A tryptophan on a β-strand is the most distinctive residue of this site on a DUF2889 domain-containing protein from the Terrabacteria group, the target of a 70-residue minibinder. All structures and binding effects described here came from prediction, not from laboratory measurement.

Target sequence: MLAFSRTKWVGVEKPAPDTYLAHGVLEDNIYGLELDVTVKTPEYKITSAAGKMRRFTTPECPRAVPVLQEAIGVCLTEANLISLVNRRIGREGCRHFANLLLECCDAILRCAFFERWAEAKKQGIDPGDYAKERLPLVPALKNTCLALKME

Starting binder: MKILEKVAKKAKEKGKEMGISEELVEEALERALRIQRFTDKYPYASLILLLYDPKKGQWRTISVRLFLNN

The binder's first strand paired with the target's strand from Arg6 to Val12, while its helices gathered around target Trp9 and Leu2. Its second strand reached the target helix bearing Asp106 and Arg110. Each step edited the best design so far, called the current lead.

The first step, Arg65Tyr on the binder's second strand, was predicted to be neutral. Arginine had formed a salt bridge with target Asp106 but also lay near the like charge of Arg110. Tyrosine rested against target Arg110 and Met150, so relief from repulsion may have offset the lost bridge. The starting design remained the current lead.

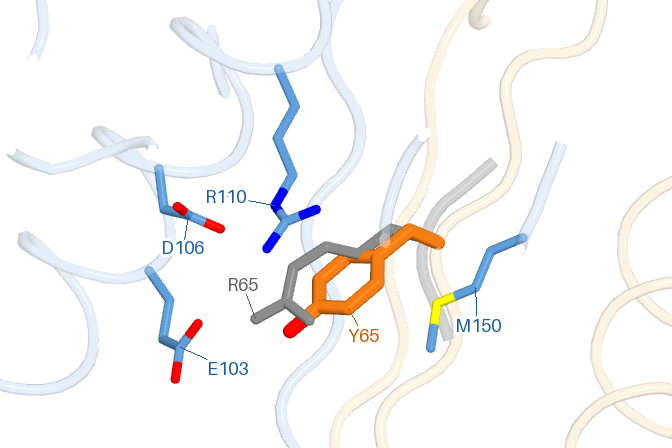
Arg65Tyr near target Asp106, Arg110 and Met150, with the old side chain gray, the new one orange and target residues blue. These views use one predicted model apiece and draw its polar contacts as dashes; a bond that most other predictions lack is treated as absent in the text.

Gln36Ile with Phe67Asp came out behind in the prediction. Loop residue 36 still touched target Trp9, but aspartate on the second strand only grazed target Phe114, where phenylalanine had covered both it and Cys111. A carboxylate suits such a nonpolar patch poorly, although binder Ala32 and Ile35 also lost contact with Trp9, and neither edit was isolated.

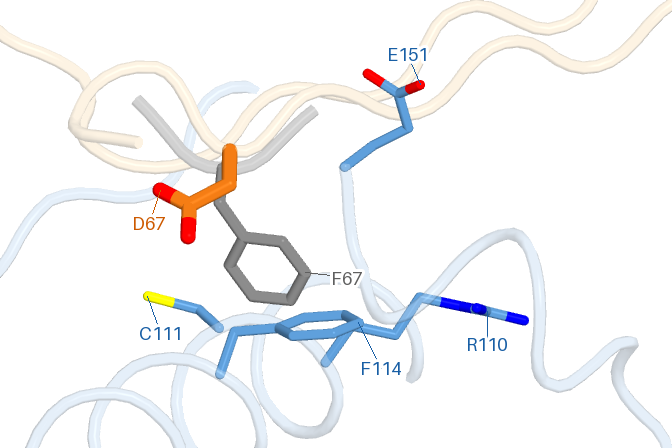
Phe67Asp beside target Cys111 and Phe114.

Ile35Thr, in the binder's second helix, left predicted affinity essentially unchanged. Isoleucine had touched target Thr7, Trp9 and Glu27, and the smaller threonine kept only Glu27. Binder Leu33 moved against Trp9, perhaps compensating. The edit was not kept.

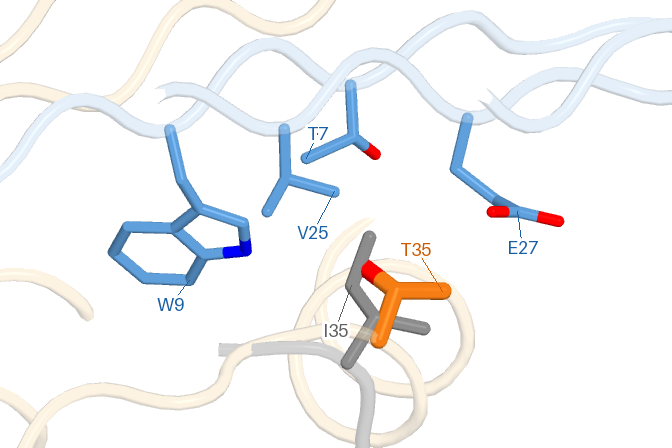
Ile35Thr among target Thr7, Trp9, Val25 and Glu27.

Predicted affinity decreased sharply with Ala28Glu and Ile35Arg, both in that helix. Glutamate gained a hydrogen bond to target Ser5, which alanine could not offer. Arginine formed a salt bridge with target Glu27, but left Thr7 and Trp9 and approached the positive Arg54 and Arg55. The helix also loosened its hold on target Met1 and Leu2. The new polar bonds apparently could not repay these costs.

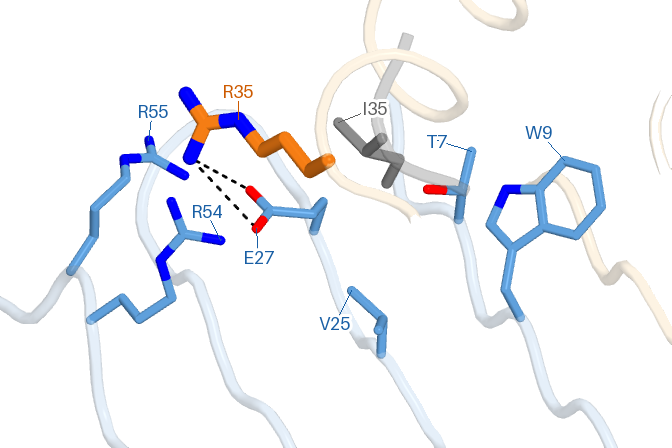
Ile35Arg with target Trp9, Glu27, Arg54 and Arg55.

Ala45Leu and Ile48Pro, in the first strand, were together predicted to be strongly deleterious. Ala45 had only brushed the target, whereas Ile48 had paired its backbone with target Lys8 and leaned on Glu103. The variant could not be placed reliably. Proline lacks an amide hydrogen and distorts strands, making it the likelier culprit.

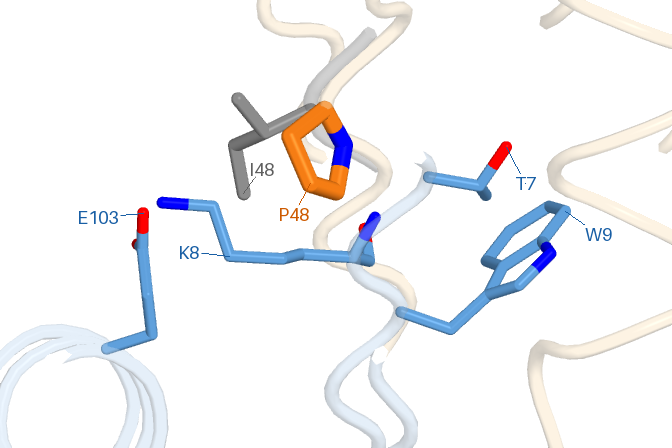
Ile48Pro near target Lys8 and Glu103, laid onto the earlier design's pose.

Trp59Phe made no appreciable difference to predicted binding. Either ring on the second strand lay against target Phe4, suggesting that the smaller one sufficed. Binder Tyr52 gained a backbone hydrogen bond to Phe4, but the current lead stayed in place.

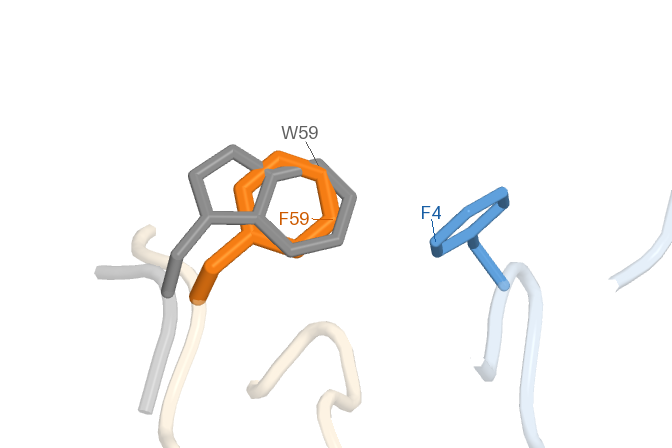
Trp59Phe against target Phe4.

The Ala32Met variant was predicted to bind more weakly. Methionine preserved the second helix's contact with target Thr7, but the hydrogen bond from its backbone to target Trp9 disappeared, as did the packing of binder Ile35 on that ring. The longer side chain probably prevented a close approach.

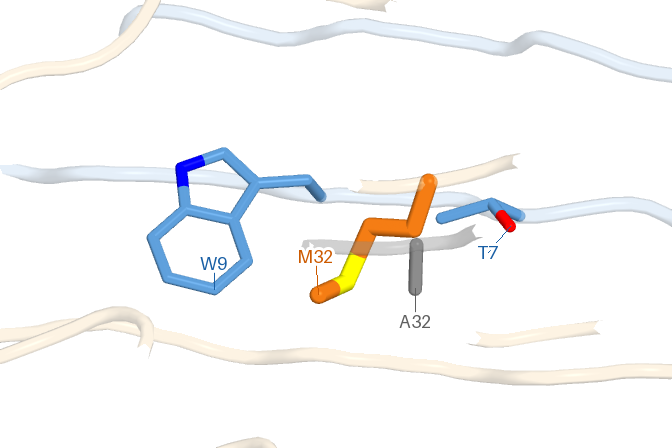
Ala32Met beside target Thr7 and Trp9.

Combining Gln36Arg with Ser46His was neutral in the prediction, and neither was retained. Arginine gave up glutamine's contact with target Trp9, while histidine maintained the first strand's backbone bond to target Val10. Neither original side chain seemed essential.

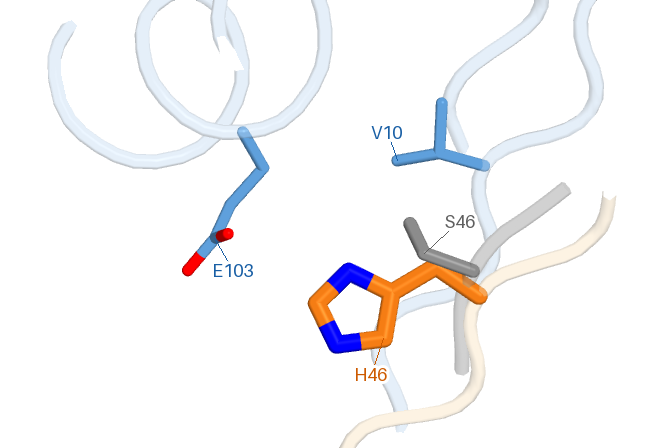
Ser46His near target Val10 and Glu103.

Pro43Gly was predicted to diminish binding greatly. Proline, at the start of the first strand, had rested on target Val12 and Glu13; with glycine, no dependable binding arrangement emerged. Removing the side chain and freeing the backbone may have unsettled this end of the strand.

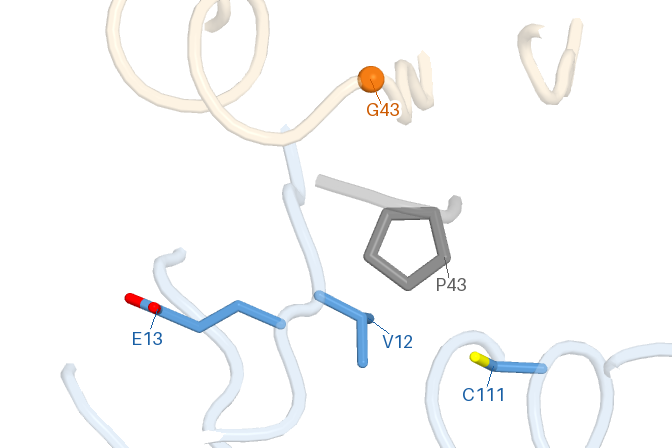
Pro43Gly near target Val12 and Glu13, laid onto the earlier design's pose.

Predicted affinity also decreased with Ala45Met and Leu47Tyr. Methionine reached target Trp9, and tyrosine added target Thr7 to leucine's contact with that ring. Yet binder Ala32 lost its backbone hydrogen bond to Trp9. As with Ala32Met, extra bulk seemed to disturb the fit around the tryptophan.

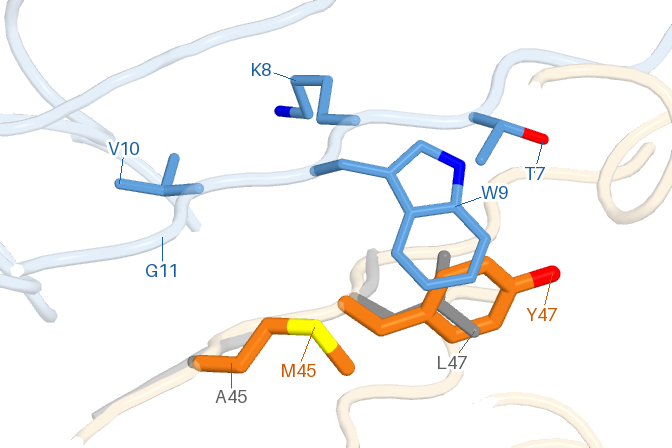
Leu47Tyr and Ala45Met around target Thr7 and Trp9.

Ile35Ser with Ser46Lys fell behind the current lead in the prediction. Serine, like threonine, kept only target Glu27. Lysine preserved the backbone pairing with target Val10 and formed a salt bridge to Glu103, but the bridge between binder Arg65 and target Asp106 vanished. Either edit could have been responsible.

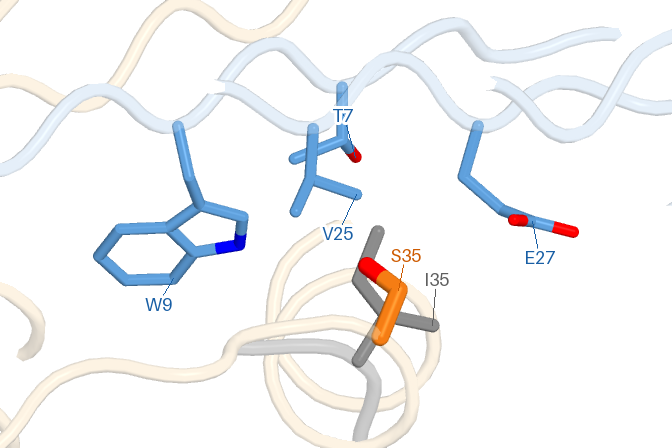
Ile35Ser among target Thr7, Trp9, Val25 and Glu27.

The pairing of Arg31Ala and Tyr52Pro was predicted to be deleterious. From the second helix, arginine had hydrogen-bonded to target Ser5 and the backbone of Leu2, whereas alanine made no lasting contact. Strand residue 52 only skimmed target Leu2 and Phe4 in either form. Losing arginine's bonds was a plausible cause, though proline may also have strained the strand.

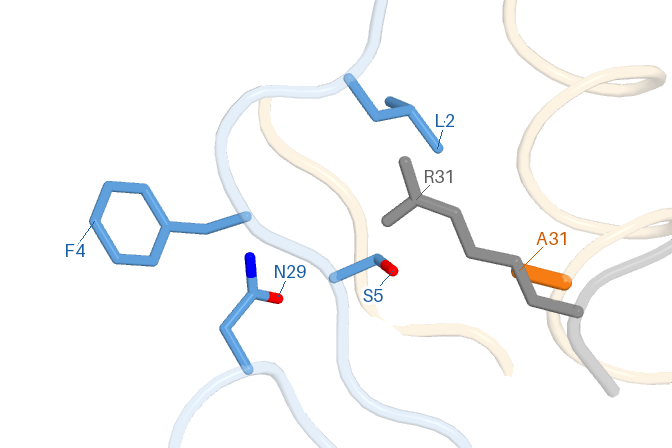
Arg31Ala near target Leu2 and Ser5.

Tyr42Ile, in the loop before the first strand, was predicted to boost binding. Tyrosine had spread across target Gly11, Val12, Glu13 and His23, hydrogen-bonding to the histidine, while isoleucine touched only Gly11. These contacts did not explain the gain, although a compact side chain may have let the loop settle more easily. This variant became the current lead.

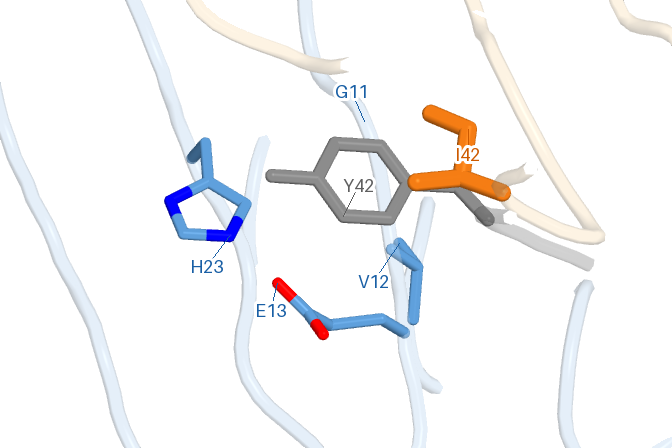
Tyr42Ile beside target Gly11, Val12, Glu13 and His23.

Adding Pro43Val and Trp59Phe increased predicted affinity. Proline had touched target Glu13; valine instead formed a backbone hydrogen bond with target Val12, and binder Lys41 took up the Glu13 contact. Phe59 stayed on target Phe4. Valine offers an amide hydrogen and, unlike glycine, favors strand geometry. It probably drove the gain, since Trp59Phe had been neutral, albeit in an earlier design. Both edits entered the current lead.

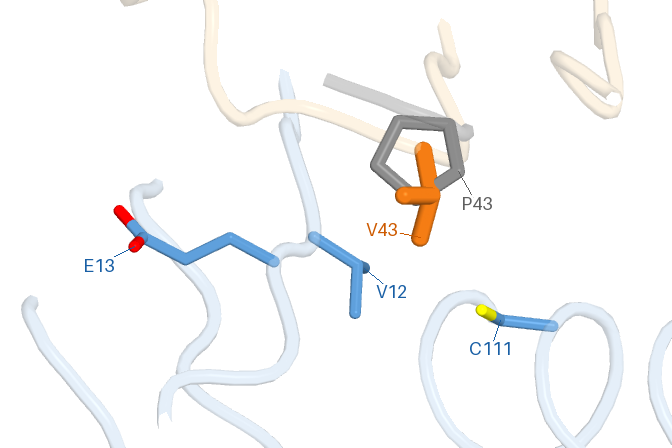
Pro43Val near target Val12 and Glu13.

Ile35Thr, tried again in this background, was predicted to bind far more weakly. Isoleucine now contacted target Val25 as well as Thr7, Trp9 and Glu27, and the threonine variant had no trustworthy placement. The interface may have grown more reliant on this nonpolar packing, but the contacts did not fully explain the reversal from the earlier tolerance.

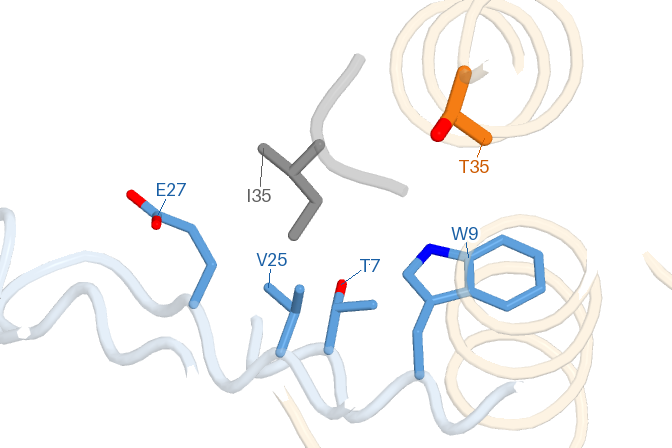
Ile35Thr among target Thr7, Trp9, Val25 and Glu27, laid onto the earlier design's pose.

Leu50Arg with Arg65Tyr came out far behind in the prediction. Strand residue 50 kept its backbone bond to target Arg6 but lost leucine's packing against it. Tyr65 touched target Arg110 without a bridge to Asp106, and binder Ile35 slipped off target Thr7 and Trp9. Placing arginine opposite arginine was a plausible cause, though the earlier neutrality of Arg65Tyr need not have carried over.

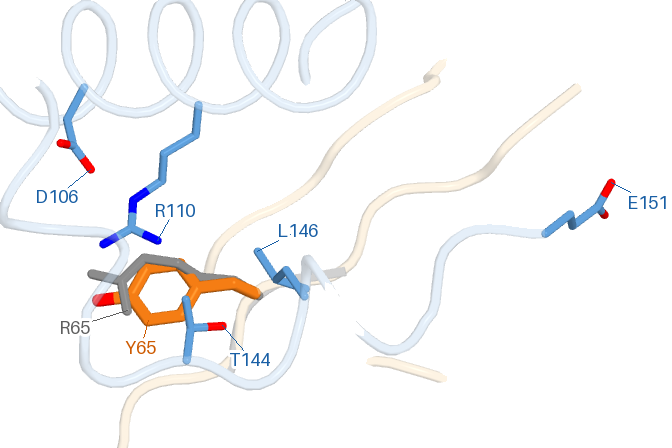
Arg65Tyr near target Asp106 and Arg110.

The best design overall therefore carried Tyr42Ile, Pro43Val and Trp59Phe. Its interface was modelled with confidence, and it was predicted to bind much more tightly than the starting design.

Final binder: MKILEKVAKKAKEKGKEMGISEELVEEALERALRIQRFTDKIVYASLILLLYDPKKGQFRTISVRLFLNN

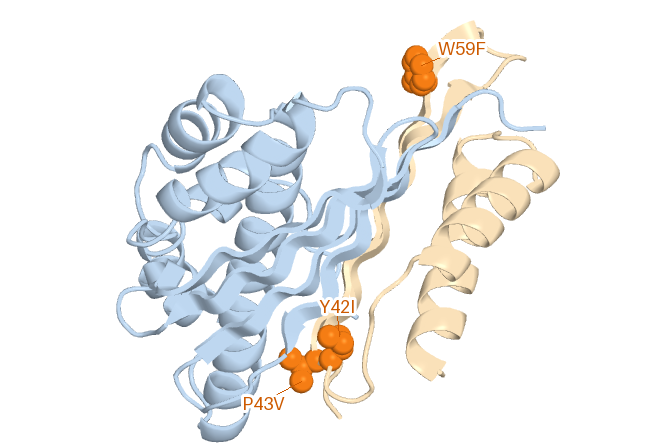
The final complex, with the target pale blue, the binder pale orange and the changed side chains as orange spheres.

For this target, the predictions favor a continuous binder strand, residues 43 to 52, paired with the target backbone from Val12 to Phe4. They favor isoleucine at binder position 42, a strand-forming valine at 43 and nonpolar side chains at 48 and 50. Around target Trp9, they prefer a close fit, with small Ala32 and nonpolar Ile35 and Leu47. The best design also retained Arg31 for hydrogen bonding near the target's N-terminus, aromatic rings at 59 and 67 against target Phe4 and Phe114, and Tyr44 and Arg65 against the target helix. The predictions argue against glycine at 43, proline within the paired strand, added bulk around Trp9, polar replacements at 35 and new positive charges facing the target's arginines, although several of these appeared only alongside another edit.